User: The target is a protein-tyrosine-phosphatase from Bacillota: MIIDFKAHVMPGMDKTCKNRIDTIRRLMAAKDAGVDLIVAAPVYDPDECSVEEFLDRRRQSEDILGSLMNDELPEVMTAAMIKFSPKLLTTDGLDKLCFGDRCFILNMRDTTWDDTTEAVLRRLTGRLCLNVILADASEDVLKNSDKLQQLGVHVMLDLEEIHHKKQIRAYLPLIGSGLICAIGSDWGSEAPYRFLRKTKRRMDEAFDTVMAASAHLLGR

The starting design is an 86-residue minibinder: MSEEELEKEVKKRIKLYKKQVETLKQSRKKEGEKFSEEDEEQAKDLKRFIGEQFEERAREGGGDPEEYLQMYDEAADEILEKVASQ

This is the structural model for those sequences.
Amino acid sequence: MIIDFKAHVMPGMDKTCKNRIDTIRRLMAAKDAGVDLIVAAPVYDPDECSVEEFLDRRRQSEDILGSLMNDELPEVMTAAMIKFSPKLLTTDGLDKLCFGDRCFILNMRDTTWDDTTEAVLRRLTGRLCLNVILADASEDVLKNSDKLQQLGVHVMLDLEEIHHKKQIRAYLPLIGSGLICAIGSDWGSEAPYRFLRKTKRRMDEAFDTVMAASAHLLGR
Amino acid sequence: MSEEELEKEVKKRIKLYKKQVETLKQSRKKEGEKFSEEDEEQAKDLKRFIGEQFEERAREGGGDPEEYLQMYDEAADEILEKVASQ
Repeated sequence: MIIDFKAHVMPGMDKTCKNRIDTIRRLMAAKDAGVDLIVAAPVYDPDECSVEEFLDRRRQSEDILGSLMNDELPEVMTAAMIKFSPKLLTTDGLDKLCFGDRCFILNMRDTTWDDTTEAVLRRLTGRLCLNVILADASEDVLKNSDKLQQLGVHVMLDLEEIHHKKQIRAYLPLIGSGLICAIGSDWGSEAPYRFLRKTKRRMDEAFDTVMAASAHLLGR
Repeated sequence: MSEEELEKEVKKRIKLYKKQVETLKQSRKKEGEKFSEEDEEQAKDLKRFIGEQFEERAREGGGDPEEYLQMYDEAADEILEKVASQ
């Protein structure tokens, strides 16, 4: 089972997927590439709106998405990707953004590892009991793997970023330990799966290990 | 890819296009909306996308898709015209 753990396929939820045809095109590309399951993860930004406002928008989009589904498309699971913000320390309703086995995707783009980051992670994993999965984590964040494991935090790799990395062997211990548990497609690509076959070949057994971990997190 | 395999693949792509365009129209109908000129333009983009996927698959298999692309384009145009006129 090949799982895209982070995709922008919900119509009208972001600039990369504006309408029904963008959704259909992206889902067809995934099916053609051999993707079986898509985690649809539109961005929630705590600095822009409440969780309830986001969920209302996502419900409307989810209704449209449901009307587009057919047997020529991969399975879709509705989720969210939460943009890191210090506001996550006090935002209500974050548990409503989880999916699968309490999975919560936290986008770490342009985020440094500091006391605020750590406090957010402790709230998400401890008080909210979420399975936190970091997207767009820097290599410096990955160097803190012992701390991430102590917190019970996992990491997702970006498919296009893996392709551009020459030193894929550095990921193997992190995959083996279970820290790296997912692979997601690139948000802005016109051809998000263009590197999937090559990356699967380069990772060999490690690719299957990651897919098995992802499937377990989704109850599959 | 043999001529037989190319013919089978292009027929599959035509059926795929028909299914997605009909799904798009049904999705609009469910929301109380009609199939607009903008939807027609987007369906033409989908036609191009599926045609490109067919071409790529045929060439990877060592086939020459050119005459089947014409067959696909003509069938896709007929499908869209019917769906848009309903």

Where do they meet?

Reply: The binder's first two helices lie against a mostly helical patch of the target. Target I21, I24, M28 and L68 offer nonpolar surface, bordered by R20, R25, D32, S67 and a loop carrying N70, D71 and E72. Every structure and outcome here is computed, and none is measured. Each round is compared with the parent, the best design so far.

User: Binder R13, in helix 1, forms a salt bridge with target D32. I'm thinking about R13Y. Worth it?

Reply: Probably not; binding is predicted to fall sharply. The variant has no reliable bound pose. Tyrosine lacks the positive charge that pairs with aspartate, which likely explains the loss.

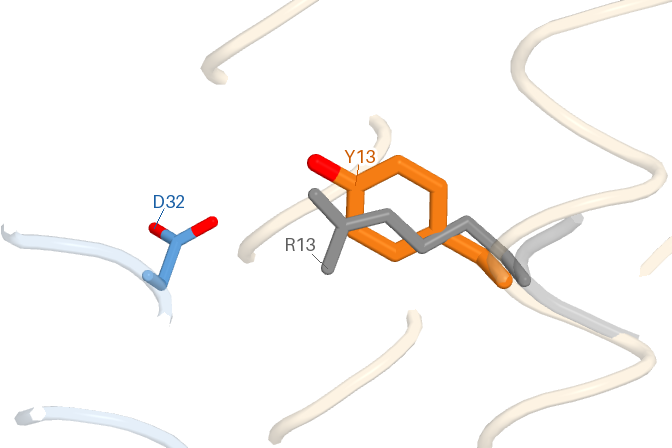
R13Y laid onto the parent's pose near target D32, with the old side chain gray, the new one orange and target residues blue. These views use one predicted model apiece and draw its polar contacts as dashes; the text goes by what most predictions agree on, which may be fewer bonds.

User: Binder R28, in helix 1, rests against target R20 despite their like charges. Does R28H improve binding?

Reply: No, predicted binding is much worse, and the binder's placement becomes uncertain. Arginines can stack against each other, so this contact may be worth more than the charges suggest.

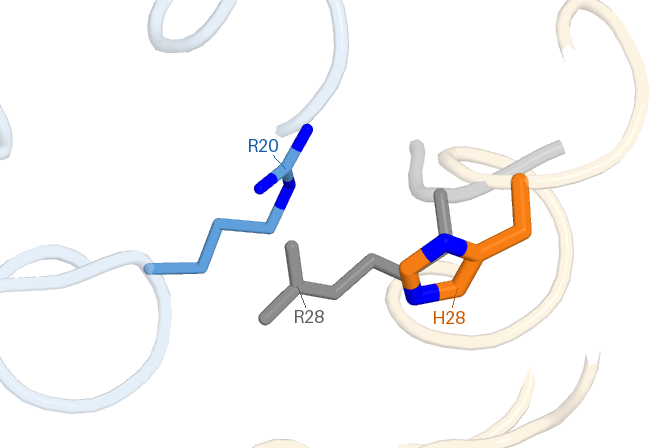
R28H laid onto the parent's pose, with target R20.

User: Binder E60, in helix 2, only grazes target R197. Is E60D a gain-of-affinity substitution?

Reply: No, predicted affinity is about unchanged, and the parent stays. The shorter aspartate makes no consistent target contact, but there was apparently little to lose.

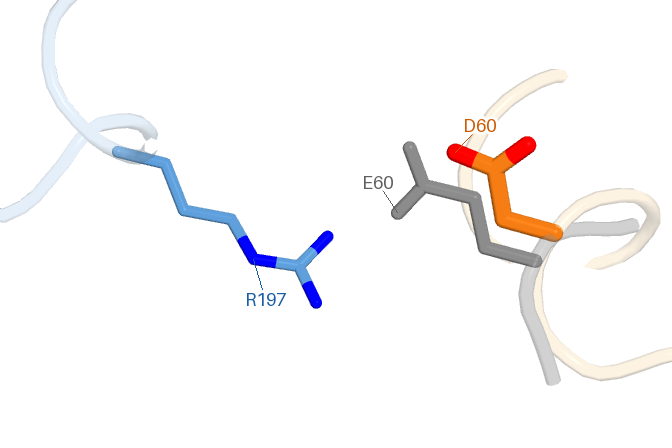
E60D with target R197.

User: Binder F49, in helix 2, lies against target R25, M28 and A29. Is F49A worth trying?

Reply: Probably not; a large drop in binding is predicted. No convincing complex emerges. Alanine's methyl group presumably cannot replace a ring that covers three target residues.

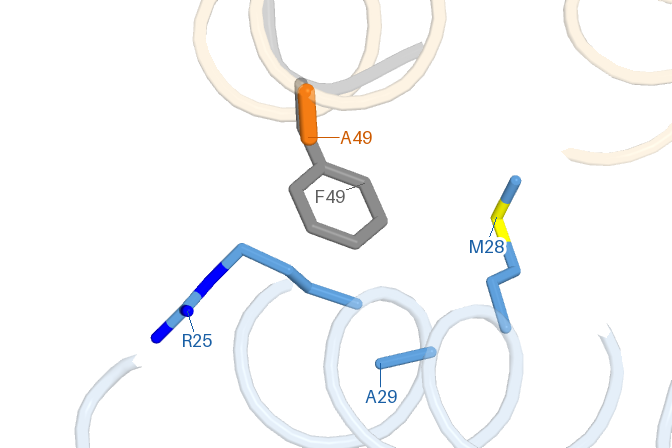
F49A laid onto the parent's pose, with target R25, M28 and A29.

User: Binder T23, in helix 1, touches target L68 and hydrogen-bonds to N70. Does T23L improve binding?

Reply: No, it makes modelled binding far worse, with no dependable pose. Threonine offers both a methyl for packing and a hydroxyl for hydrogen bonding. Leucine lacks the hydroxyl and may also be too bulky here.

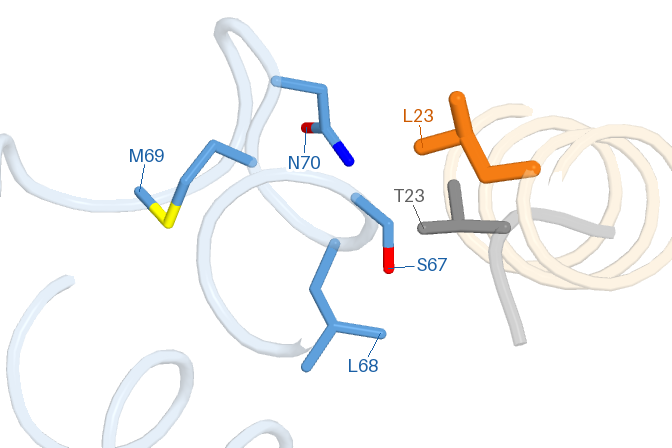
T23L with target S67, L68, M69 and N70.

User: Binder Q20, in helix 1, packs against target I24 and M28 and hydrogen-bonds to N70. Does Q20E gain affinity?

Reply: No, predicted affinity falls steeply, and the binding mode is unresolved. Glutamate has nearly the same shape, but it cannot donate a side-chain hydrogen bond, and its charge is probably costly to bury against nonpolar residues.

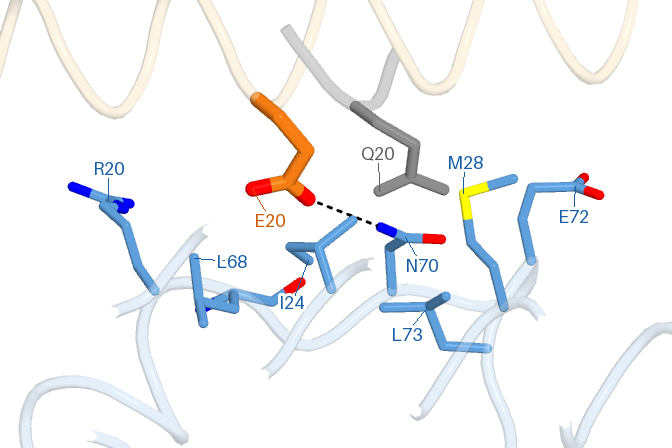
Q20E with nearby target residues, including I24, M28 and N70.

User: Binder I50, in helix 2, contacts target M28. Thinking about I50F. Worth it?

Reply: Probably not; binding is expected to be much weaker. The model cannot place this variant with confidence. An aromatic ring can pair well with methionine, but there may be no room for one here.

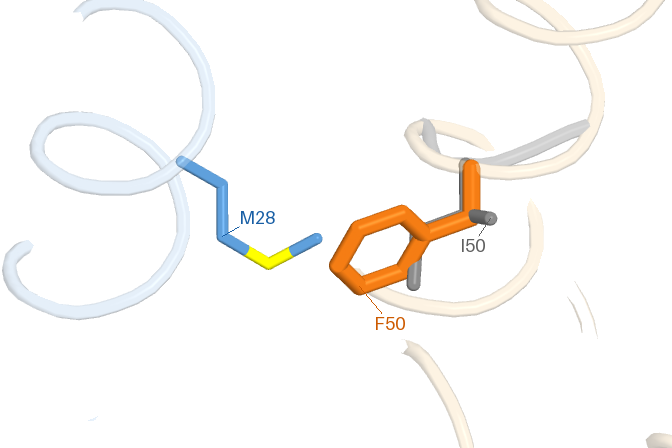
I50F laid onto the parent's pose, with target M28.

User: Binder K19, in helix 1, lies along target N70 and E72 and forms a salt bridge with D71. Does K19A help binding?

Reply: No, predicted binding is far poorer, and no clear pose remains. Alanine gives up both reach and positive charge, and either could matter beside this acidic loop.

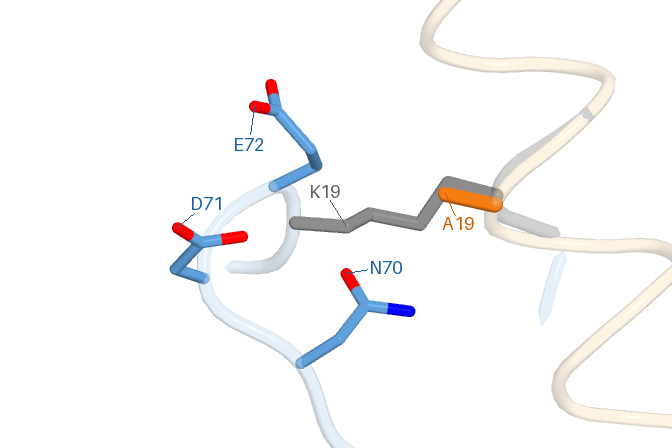
K19A laid onto the parent's pose, with target N70, D71 and E72.

User: Binder S27, in helix 1, hydrogen-bonds to target R20 and S67 and nestles against S67 and L68. Is S27K a gain-of-affinity edit?

Reply: No, it greatly reduces computed affinity and leaves the pose in doubt. Lysine is probably too long for the space serine occupies, and it would bring a positive charge toward target R20.

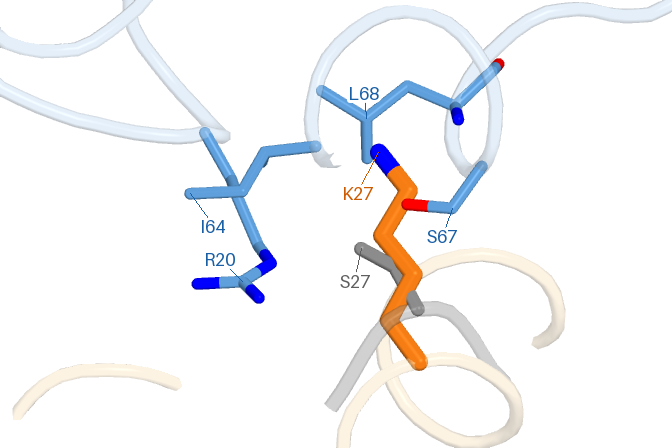
S27K laid onto the parent's pose, with target R20, I64, S67 and L68.

User: Back to binder I50 and its contact with target M28. Is I50W worth it?

Reply: Probably not; a severe loss of binding is predicted, again without a trustworthy pose. Tryptophan is larger still than phenylalanine, and the two results together suggest limited space.

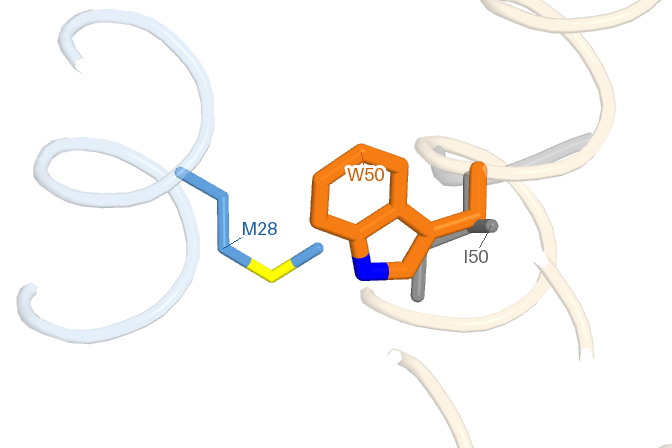
I50W laid onto the parent's pose, with target M28.

User: Binder L46, in helix 2, sits on target I21 and I24. Does L46M improve binding?

Reply: No, modelled binding is much worse, and the binder finds no well-defined position. Methionine is also nonpolar, so the contacts don't readily explain so large an effect. Leucine's branched shape may fit the two isoleucines better.

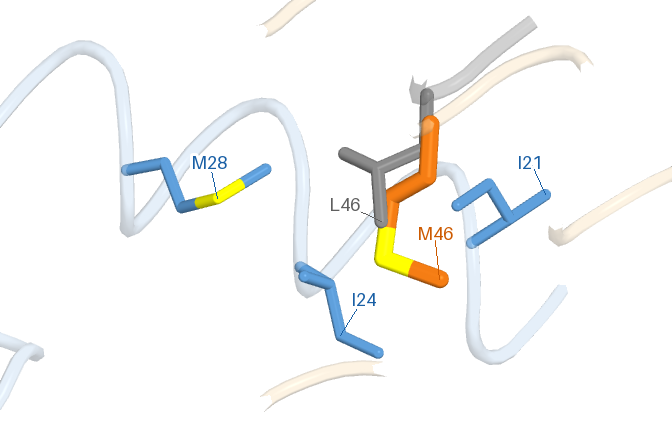
L46M with target I21, I24 and M28.

User: Binder I50 still packs against target M28. Is I50V a gain-of-affinity substitution?

Reply: Yes, predicted affinity improves, and I50V becomes the parent. Valine, one carbon smaller, only brushes target M28. With both aromatic edits faring badly, this suggests a crowded spot where less bulk lets the helix settle.

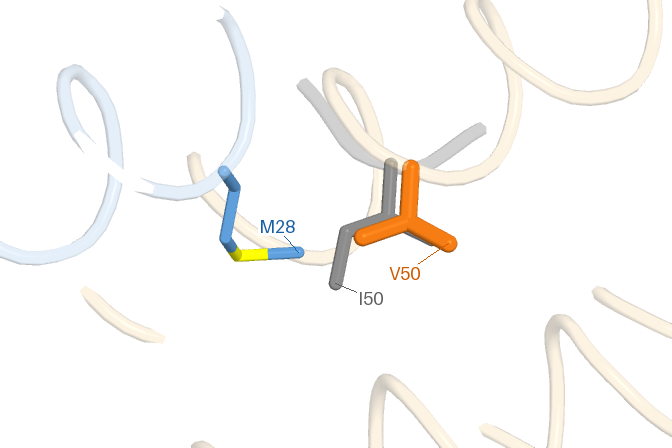
I50V with target M28.

User: Binder L16, in helix 1, leans on target M28 and E72. Thinking about L16S. Worth it?

Reply: Probably, yes. A gain in binding is predicted, so the parent now carries I50V+L16S. Serine makes only faint contact with those two residues, and binder F49 loses its packing on target M28. These reduced contacts don't explain the gain, though a small polar group may suit the acidic target E72 better than leucine does.

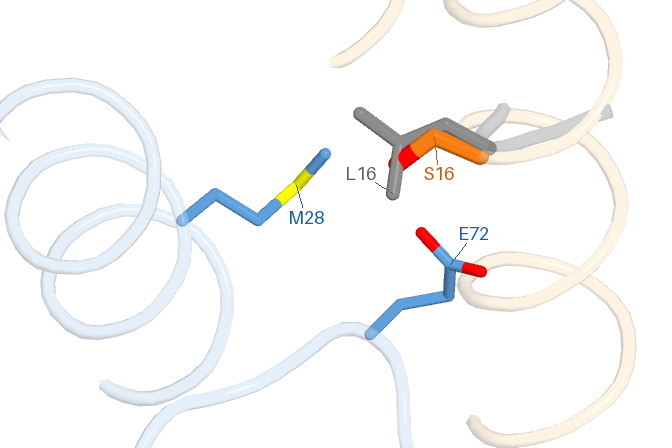
L16S with target M28 and E72.

User: Binder Q53, in helix 2, rests on target D32. Does Q53M improve binding?

Reply: Yes, predicted binding improves, making I50V+L16S+Q53M the parent. Methionine keeps the contact with target D32 and also reaches M28. The added nonpolar packing is the likely reason, perhaps covering surface that the earlier edits left open.

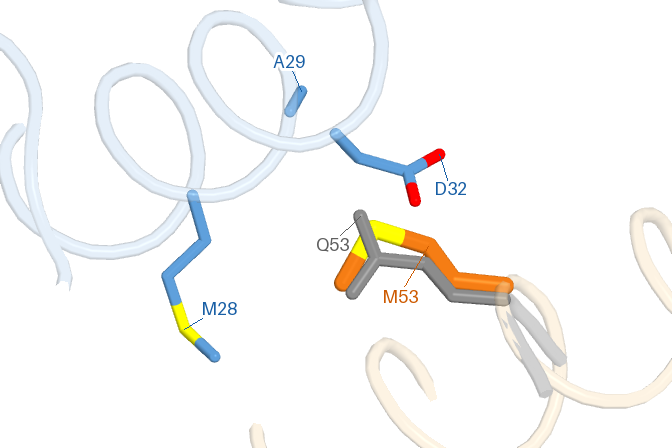
Q53M with target M28, A29 and D32.

User: Binder R28 still lies against the like-charged target R20. Does R28G gain affinity?

Reply: No, it reduces predicted affinity, and the parent stays. Glycine hardly meets target R20, which gains a salt bridge with binder D39 and a backbone hydrogen bond with binder L24. Binder Q20 also reaches target L73. However, binder L46 loses target I21, and binder S16 loses a hydrogen bond it makes to target E72 in this parent. As with histidine, removing the charge doesn't pay, perhaps because arginine's packing goes with it. Glycine may also loosen the helix.

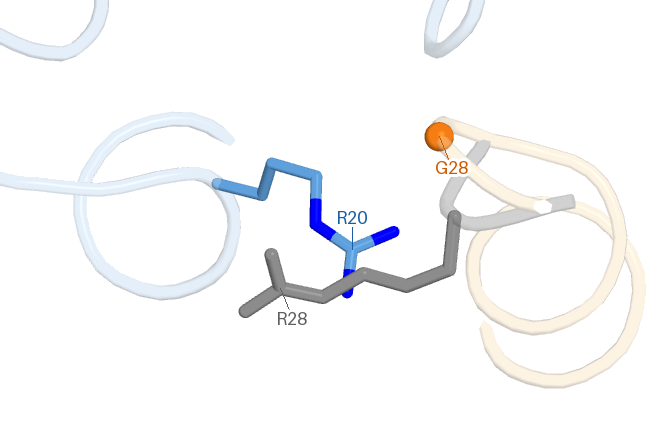
R28G with target R20.

User: Binder S27 hydrogen-bonds to target R20 and S67 and packs against S67. Is S27D worth a try?

Reply: Probably not; binding is predicted to fall a long way. Aspartate forms a salt bridge with target R20, touches L68 and keeps a hydrogen bond to S67, while binder Q20 gains target L73. Yet the bond from binder S16 to target E72 disappears, as does binder R28's packing on target R20. Since both charges do badly at position 27, it probably needs a small, neutral side chain.

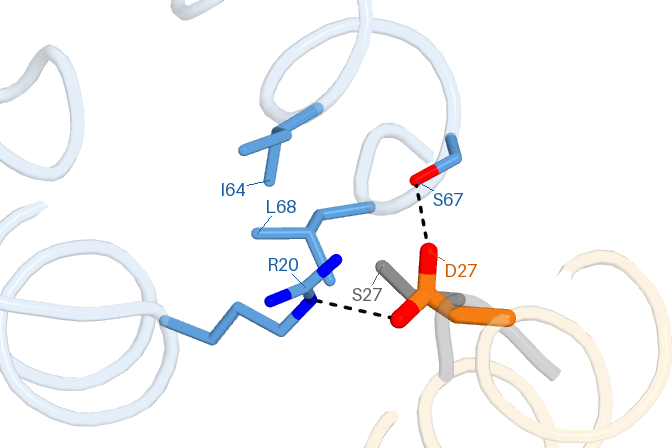
S27D with target R20, I64, S67 and L68.

User: Binder L46 packs against target I21 and I24. Does L46A improve binding?

Reply: No, it makes predicted binding worse. Alanine keeps only target I21, and the binder shifts. Binder K19 leaves target N70 for contact with M28 and a salt bridge with E72, and binder T23 meets target I24. The links from binder R13 to target D32 and from binder S16 to target E72 both break. Taken with L46M, this suggests that leucine's size and shape help seat the whole binder.

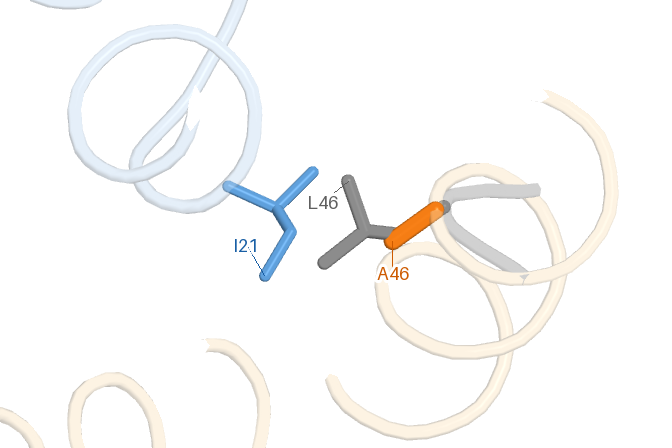
L46A with target I21, the old binder laid onto the new pose.

User: Binder L24, in helix 1, touches target R20 and I21. Is L24Q a gain-of-affinity substitution?

Reply: No, a large loss of affinity is predicted, so the edit is dropped. Glutamine keeps target I21 but loses R20. A polar amide is probably a poor substitute for leucine against an isoleucine and the hydrocarbon stem of an arginine.

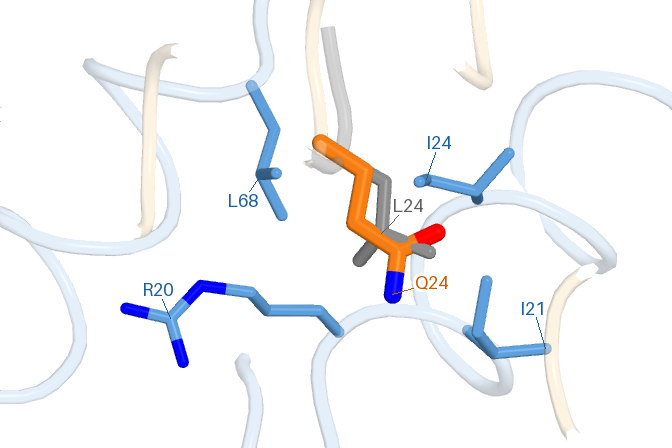
L24Q with target R20, I21, I24 and L68.

User: Which design comes out best?

Reply: L16S+I50V+Q53M, which is predicted to bind far better than the start and has a confidently modelled interface: MSEEELEKEVKKRIKSYKKQVETLKQSRKKEGEKFSEEDEEQAKDLKRFVGEMFEERAREGGGDPEEYLQMYDEAADEILEKVASQ

In this complex, binder S16 hydrogen-bonds to target E72, and V50 and M53 both pack on target M28. Binder F49 contacts target R25, A29 and E190, and binder E56 forms a salt bridge with target R194. Binder K19 still lies along the loop, though without its salt bridge to target D71.

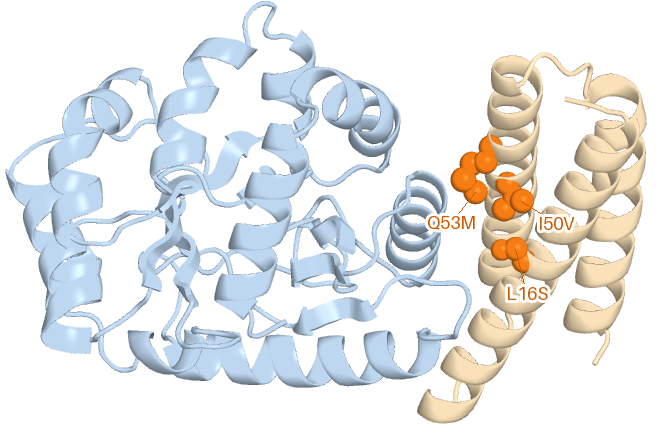
The final complex, with the target pale blue, the binder pale orange and the side chains that differ from the start as orange spheres.

User: So what does this target want from a binder?

Reply: The predictions favor closely fitted nonpolar side chains over target I21, I24, M28 and A29. On the binder, that means leucines at 24 and 46, phenylalanine at 49, a small valine at 50 and a flexible methionine at 53.

Around that core, they favor neutral hydrogen-bonding residues on the binder: Q20 and T23 for target N70, S27 for target R20 and S67, and S16 for target E72. They also favor long basic side chains, with binder R13 at target D32, binder K19 along the acidic loop and binder R28 against target R20. Binder R57 also pairs with target D32, though no round tests it, and position 60 seems indifferent to shortening.

The predictions argue against aromatic bulk at binder position 50, charge at 20 or 27, a polar amide at 24, leucine at 23, and trimming away the side chains at 19, 28, 46 or 49. Even a new salt bridge can accompany weaker predicted binding when neighboring contacts are lost.